The target is a heat-shock protein from Aeromonadaceae: MKKSFAVLLTVLLAGCSAGEQQDSMSAGTEVMTVTVGPQQADCVGVGPMKCLVVDGQLFYDRISGFEFEPGYQQTLQIERRQRFTPDNAPADASLYQYRLLQVLGKQKVMP

The starting binder is a nanobody, numbered sequentially along its chain: QVQLVESGGGVVQPGRSLRLSCAASGSSFSIELMGWYRQAPGKQRELVASITSSSGRTNYADSVKGRFTISRDNSKNTMYLQMNSLKPEDTAVYYCYARVVRSSSSGLRPDFHYWGQGTQVTVSS

The two are predicted to dock like this:
Amino acid sequence: MKKSFAVLLTVLLAGCSAGEQQDSMSAGTEVMTVTVGPQQADCVGVGPMKCLVVDGQLFYDRISGFEFEPGYQQTLQIERRQRFTPDNAPADASLYQYRLLQVLGKQKVMP
Amino acid sequence: QVQLVESGGGVVQPGRSLRLSCAASGSSFSIELMGWYRQAPGKQRELVASITSSSGRTNYADSVKGRFTISRDNSKNTMYLQMNSLKPEDTAVYYCYARVVRSSSSGLRPDFHYWGQGTQVTVSS
Repeated sequence: MKKSFAVLLTVLLAGCSAGEQQDSMSAGTEVMTVTVGPQQADCVGVGPMKCLVVDGQLFYDRISGFEFEPGYQQTLQIERRQRFTPDNAPADASLYQYRLLQVLGKQKVMP
Repeated sequence: QVQLVESGGGVVQPGRSLRLSCAASGSSFSIELMGWYRQAPGKQRELVASITSSSGRTNYADSVKGRFTISRDNSKNTMYLQMNSLKPEDTAVYYCYARVVRSSSSGLRPDFHYWGQGTQVTVSS
């Protein structure tokens, strides 16, 4: 159910006949650079837990593929993928998920 | 931080009504969805009803459709569950739930999930 615009692209593909997969992929995915601090912080989700500190703030989600290492500040390139919109998500589901793409830097924090 | 406090639970006879309230408080926040879950002894916690902030879209478990109504008073940051025609199988601890999304300067949009302490609803003759 999209504007006719996309028509043009399908022609070529043939090949991606597949081509029904369209704009949506990019719309729900973003790449960003963040800094994970050298210590986790106490926080409260469903109950007491430890949170990463990302860009100086508590971060309750996980970053898939990332291994936290006490004492090191790490600069990461990560992908945020939107799984749901607010109106179509199951009530207990997170709207986003995060995946490590690359560790850009890792620095031991000196006392 | 978001704190959720439920009230309104109690013991009632079948066929009667109860109204649960959930007040949300805390730092500046943007609640995307609020809802009620319940857990009966020996069972898993299940969604009862939810309501979104953006469109007010509601969702109900089949077992409560037509009997329960969820609503929200944004001016008081409070959500309600009107429970009519209560049945013994509605006996459970009812939990308030909220999903909060925040944005950061880096583009992160972390989801936060908050739960209340629960309020007991008992329907028995």

All structures and binding outcomes here are computer predictions, not measurements.

## Mutant 1: R109G + D111W

R109G + D111W, both in CDR3, is predicted to impair binding relative to the starting design, our first template. In the template, R109 lies against the target's R80 and Y96, despite sharing R80's charge, and its backbone hydrogen bonds to target Y98. Binder D111 touches target S94 and bonds to the backbone of L95. The mutant cannot be placed reliably. Glycine may remove useful packing, or tryptophan may be too bulky, but the pair cannot be separated.

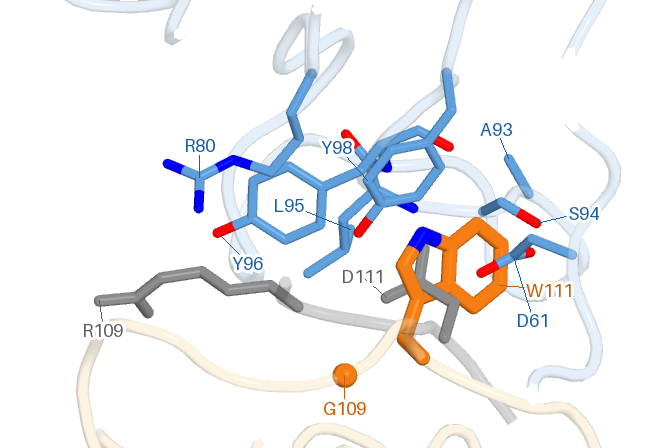
R109G + D111W laid onto the template's pose, with old side chains in gray, new in orange, and target residues including R80, S94 and Y96 in blue. These views use one predicted model apiece and draw its polar contacts as dashes; a bond that most other predictions lack is treated as absent in the text.

## Mutant 2: R99K

The CDR3 substitution R99K is expected to reduce affinity. R99 hydrogen bonds to the target's backbone at P90, A91 and A93 and leans on L95 in the same loop. Lysine keeps the charge, but the model gives no dependable complex. Arginine's broader head group may help hold this particular version of CDR3 in place.

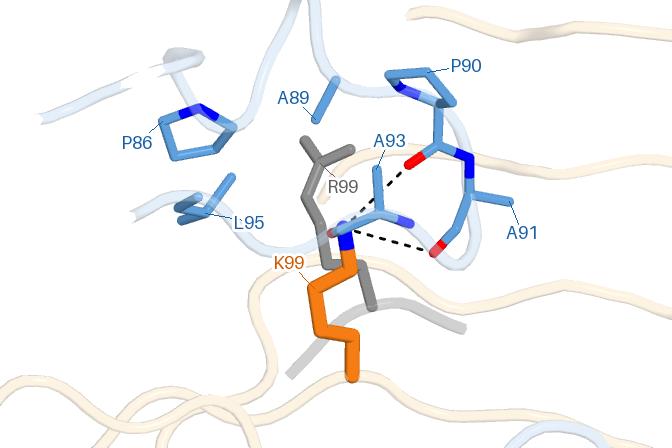
R99K beside the target loop containing P90, A91, A93 and L95.

## Mutant 3: G107L

G107L, further along CDR3, is predicted to be harmful. The glycine makes a backbone hydrogen bond to target R80, while the leucine mutant has no trustworthy binding mode. A purely hydrophobic side chain may be a poor match beside the target's charged E30 and R80.

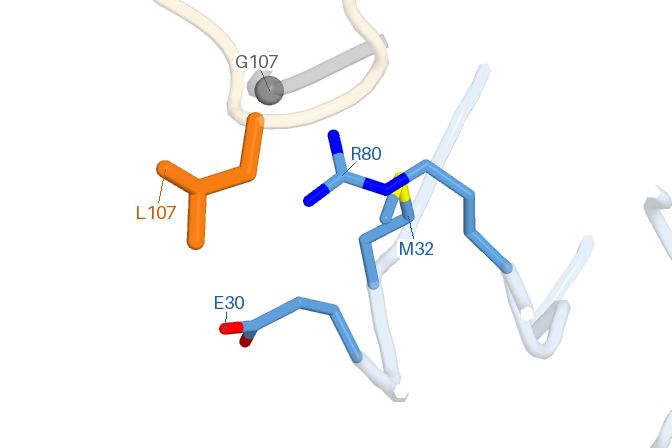
G107L with target residues E30, M32 and R80.

## Mutant 4: S55H + S106R + R109W

Combining S55H in CDR2 with S106R + R109W in CDR3 is predicted to impair binding. The template's serines hydrogen bond to acidic residues, S55 to target D87 and S106 to target D55, while R109 rests against target R80 and Y96. Larger side chains could disturb any of these sites, and the modelled complex is too uncertain to say which.

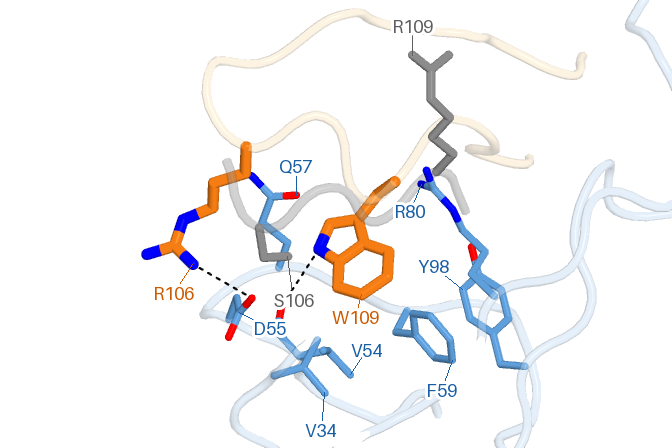
S106R + R109W near the target's D55, F59, R80 and Y98.

## Mutant 5: S106Y + F112L

Lower affinity is expected from the CDR3 pair S106Y + F112L. It replaces both the small hydroxyl side chain that bonds to target D55 and the aromatic ring that sits against target Y60. Either loss could matter, but the new contacts cannot be read with confidence.

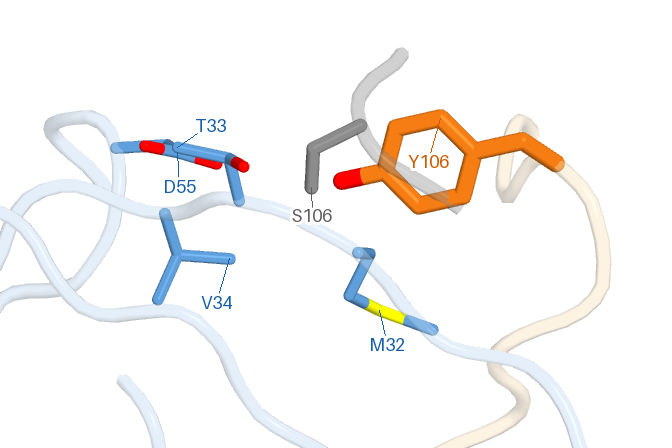
S106Y overlaid on the template's pose near target M32, V34 and D55.

## Mutant 6: S106L

S106L alone is predicted to be harmful. Leucine cannot make the serine's hydrogen bond to target D55, and no convincing complex emerges. A reasonable inference is that this template relies on that polar contact and gets little in return from a hydrocarbon beside a carboxylate.

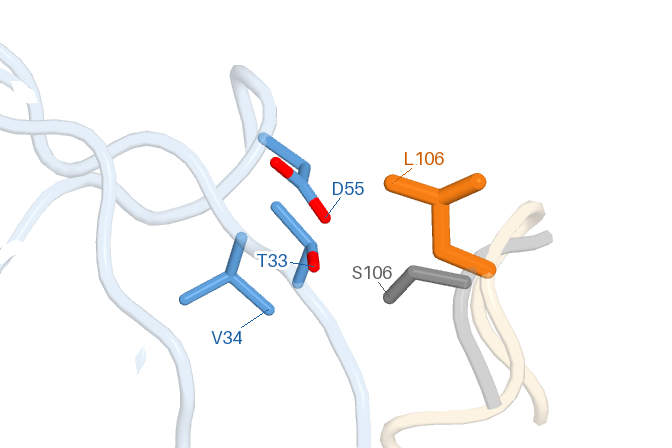
S106L next to the target's T33, V34 and D55.

## Mutant 7: L108Q + P110T

L108Q + P110T in CDR3 is expected to reduce affinity. L108 nestles among the target's M32, V34, V54, F59 and Y98, a hydrophobic patch formed by strands, and binder P110 also touches F59. The mutant's placement is unresolved. Polar side chains probably suit this patch poorly, and losing proline may also loosen the loop.

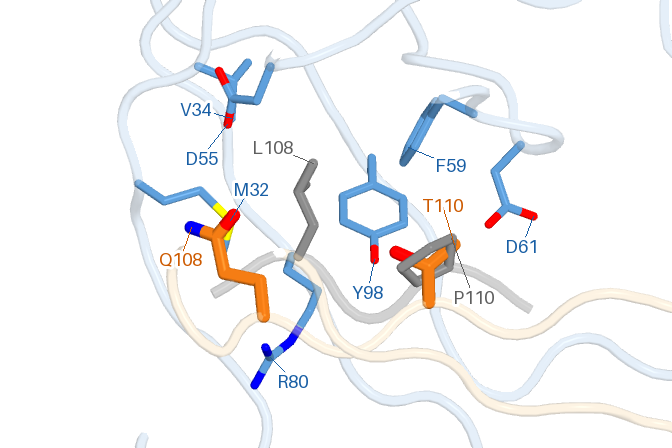
L108Q + P110T superimposed on the template's pose, with target M32, V34, F59 and Y98.

## Mutant 8: S54G + R57Y + L108F

The prediction for S54G + R57Y + L108F is impaired binding. In the template's CDR2, S54 hydrogen bonds to target D87, which R57 only grazes. Phenylalanine keeps position 108 hydrophobic but may fit the target patch less well than leucine. With simultaneous CDR2 changes and no reliable structure, that remains a guess.

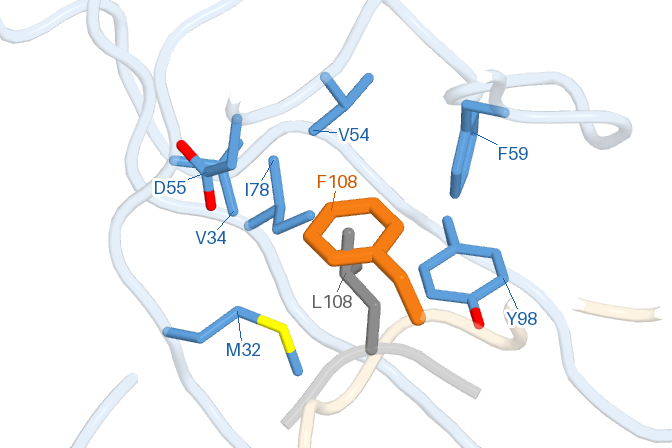
L108F among the target's M32, V34, V54, F59 and Y98.

## Mutant 9: D111H

D111H in CDR3 is predicted to improve binding. The aspartate touches target S94 and bonds to the backbone of L95. Histidine gives up the L95 bond, stays against S94, and hydrogen bonds to the target's D61 and S94. The likely benefit is that a hydrogen bond donor replaces a negative charge near the acidic D61. This mutant becomes the template.

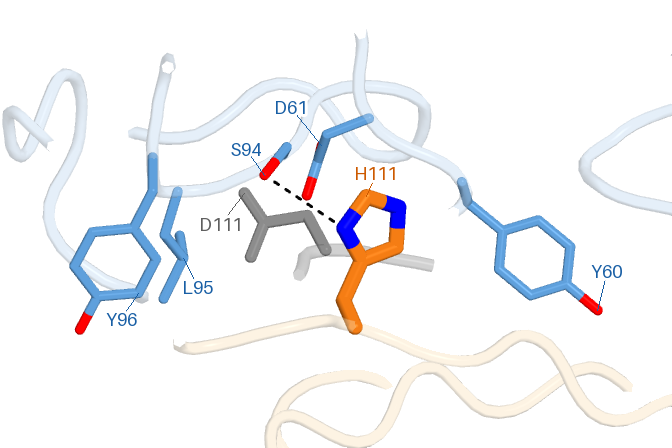
D111H with target residues D61, S94 and L95.

## Mutant 10: S106Y

On the new template, S106Y is expected to reduce affinity sharply. S106 still hydrogen bonds to target D55 here, and with tyrosine the model fails to settle on a complex. Tyrosine carries its hydroxyl much farther from the backbone, so it probably cannot reproduce a bond that this loop arrangement still uses.

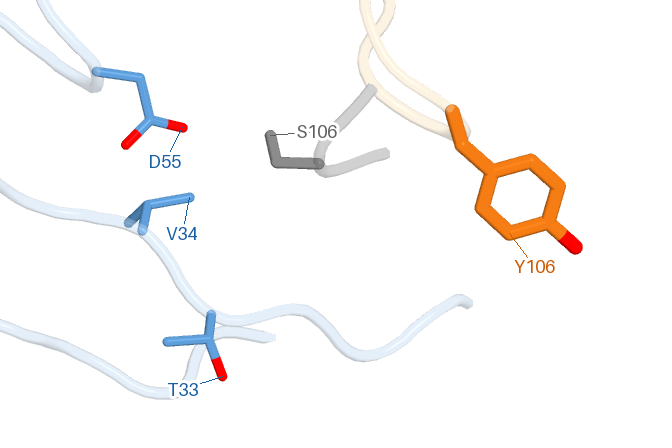
S106Y laid onto the template's pose beside target T33, V34 and D55.

## Mutant 11: R99K + G107K

R99K + G107K is expected to enhance affinity, and both substitutions join the template. K99 keeps the bonds to the target backbone at P90, A91 and A93 and adds packing against A91. K107 retains the backbone bond to target R80, while its amine forms a salt bridge with target E30 and its side chain lies along M32.

The surroundings shift too. Binder L108 gains a backbone bond to target Y98 but leaves V34, binder H113 and W115 pick up target D92 and G45 respectively, and S106 loses its bond to target D55. Since R99K alone is predicted to be harmful, it is tempting to credit K107, but that earlier test lacks H111 and does not isolate either lysine here.

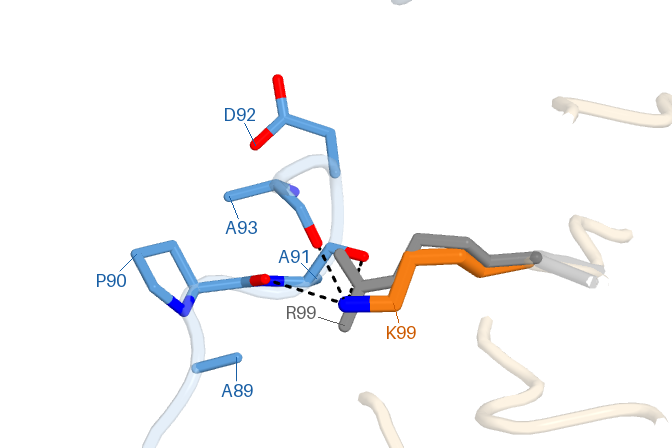
R99K against the target loop from A89 to A93.

## Mutant 12: L33W

L33W in CDR1 is predicted to be harmful. Tryptophan touches target A91 just as leucine does, but the binder's L47 and K99 lose their packing against that alanine, and H113 leaves target D92. Binder S55 engages target D87 more closely, apparently without compensating. The large ring seems to crowd a site better served by several smaller side chains.

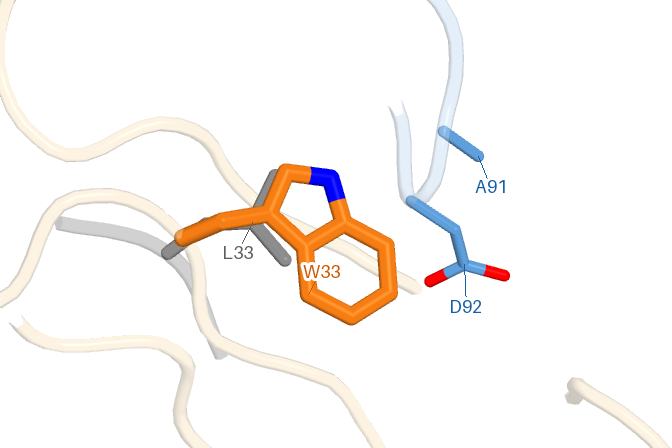
L33W beside the target's A91 and D92.

## Mutant 13: S50T + S54N + R109S

S50T + S54N + R109S is predicted to impair binding severely. In CDR2, S50 just brushes target A91 and S54 bonds to target D87. In CDR3, R109 lies against target R80 and Y96 and, in this template, also hydrogen bonds to Y96. Serine is probably too short to do the same, although the mutant has no credible placement and the CDR2 changes may contribute.

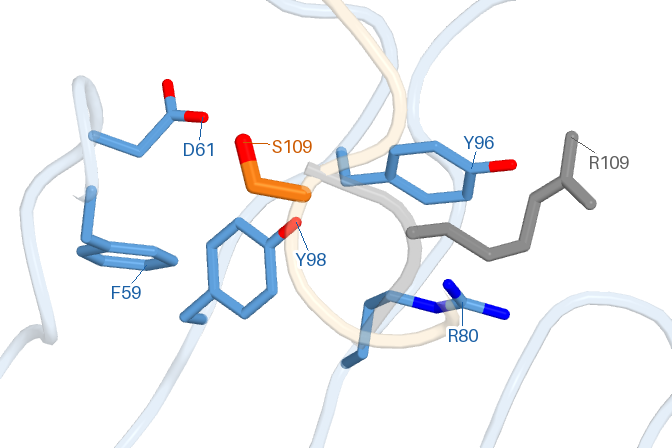
R109S with target residues R80, Y96 and Y98.

## Mutant 14: S55F + R57Q + Y97L

A large drop in affinity is expected for S55F + R57Q + Y97L. The template meets target D87 with a hydrogen bond from S55 and packing from R57, while Y97 in CDR3 only skims target A91 and D92. The new contacts are uncertain. Removing both a hydroxyl and a positive charge beside an aspartate is a plausible cause, though Y97L cannot be excluded.

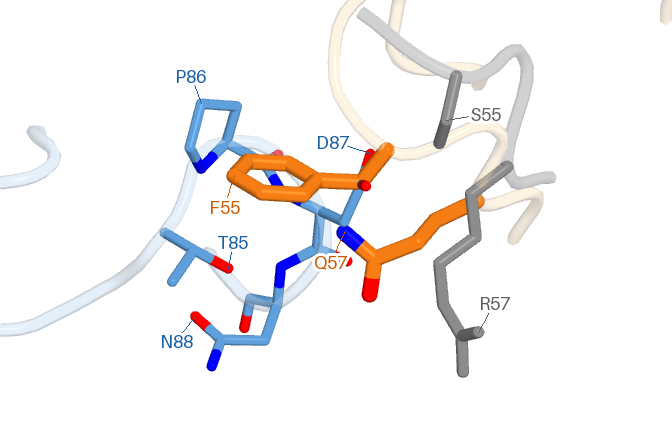
S55F + R57Q overlaid on the template's pose near target P86, D87 and N88.

## Mutant 15: T52I + T58I + S106Y

T52I + T58I + S106Y is predicted to be helpful and becomes the template. In CDR2, position 52 trades a hydrogen bond to target D87 for nonpolar contact with P86 in the same helix. Position 58 has no persistent target contact before or after, and Y106 only brushes the target's V54, D55 and Q57. The bond from binder S54 to target D87 disappears, as does the salt bridge from K107 to target E30, so the contacts do not fully explain the gain.

Why is S106Y acceptable now? The serine has already lost its bond to target D55, so replacing it presumably costs less. That does not show that tyrosine itself helps.

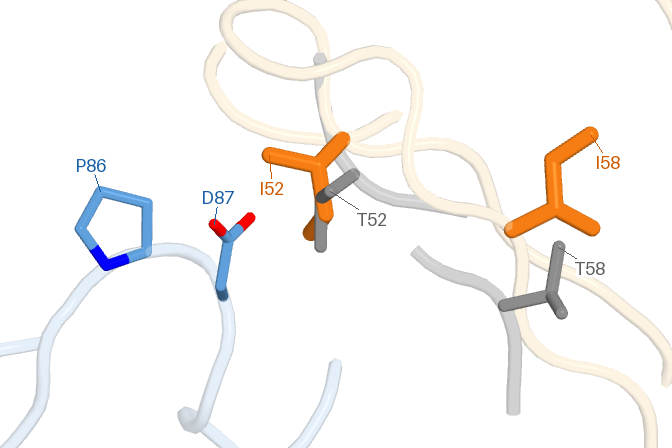
T52I + T58I with the target's P86 and D87.

## Mutant 16: I52L + Y97R

I52L + Y97R is expected to reduce affinity. R97 turns a marginal contact into a salt bridge with target D92, and H111 gains contact with target Y60. However, L52 only grazes the target's P86, A89 and A91, where isoleucine rests against P86. Binder L33 and L47 also leave target A91, and S55 loses its bond to target D87. These losses appear to outweigh the new charge pair.

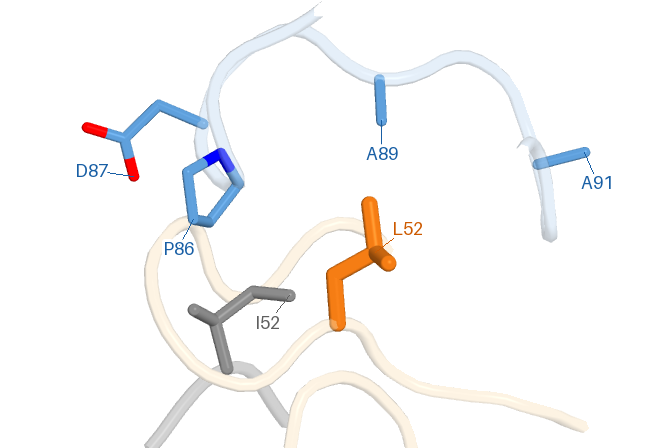
I52L near target P86, D87, A89 and A91.

## Mutant 17: L108Y

L108Y is predicted to be very harmful. The leucine sits among the target's M32, V54, F59 and Y98, with its backbone bonded to Y98, and the tyrosine mutant yields no dependable complex. This single substitution suggests that the patch wants a compact aliphatic side chain, consistent with the earlier mutants carrying glutamine or phenylalanine here.

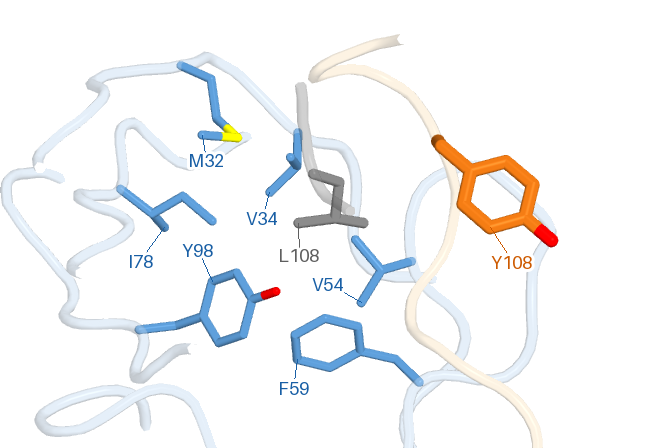
L108Y superimposed on the template's pose among target M32, V54, F59 and Y98.

## Mutant 18: L33K + S55F + K107V

L33K + S55F + K107V, which alters every CDR, is predicted to impair binding greatly. It puts a charge where L33 touches target A91, removes the hydroxyl that bonds to target D87, and shortens the side chain lying along target M32. Each could hurt, and the modelled placement is too doubtful to single one out.

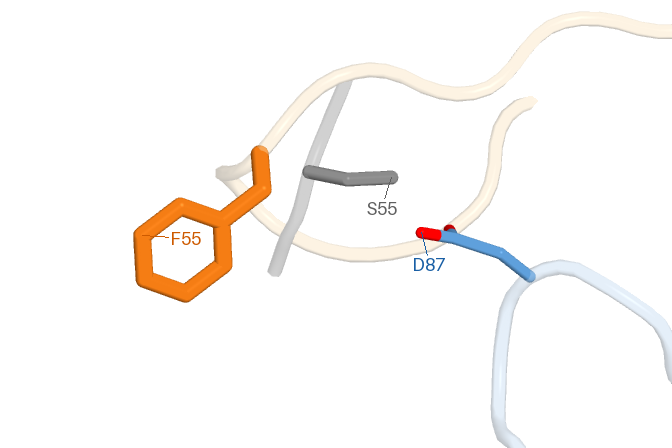
S55F laid onto the template's pose beside target D87.

## The resulting design

The best design is mutant 15, which carries T52I + T58I + R99K + S106Y + G107K + D111H: QVQLVESGGGVVQPGRSLRLSCAASGSSFSIELMGWYRQAPGKQRELVASIISSSGRINYADSVKGRFTISRDNSKNTMYLQMNSLKPEDTAVYYCYAKVVRSSSYKLRPHFHYWGQGTQVTVSS

It is predicted to bind far better than the starting nanobody, with moderate confidence in the modelled interface.

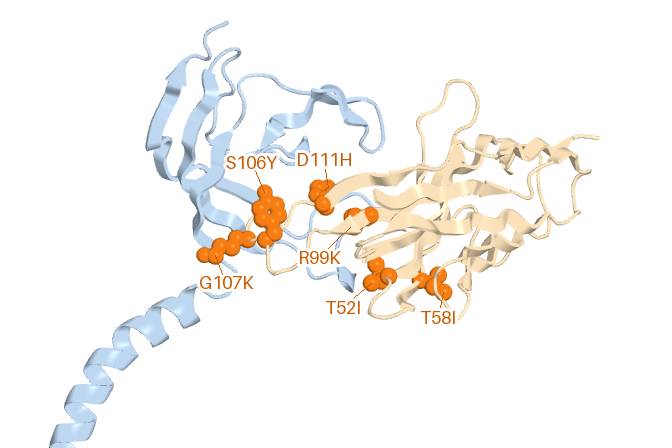
The whole final complex, with the target in pale blue, the binder in pale orange and side chains that differ from the start as orange spheres.

## What this target wants

Along the target's strands, the predictions favor leucine at binder position 108, set into the patch of M32, V54, F59 and Y98. Around it they favor long side chains, with K107 against target M32 and R109 against target R80 and Y96, and they retain P110 beside target F59. At binder position 111, histidine is preferred to aspartate facing target D61, the one predicted gain traceable to a single substitution.

At the target's P90 to A93 loop, the predictions favor a basic donor at binder position 99 for the backbone, with the moderately sized L33 and L47 around target A91. At the neighboring helix, they favor isoleucine at binder position 52 against target P86, and the polar S55 and R57 beside target D87.

The predictions argue against aromatic or polar residues at binder position 108, extra bulk at 33, and replacing S106 while it still bonds to target D55. Replacing S55 or R109 also looks risky, though that evidence comes only from combined substitutions. Overall, they favor preserving the fitted hydrophobic contacts and backbone hydrogen bonds over adding a salt bridge at their expense.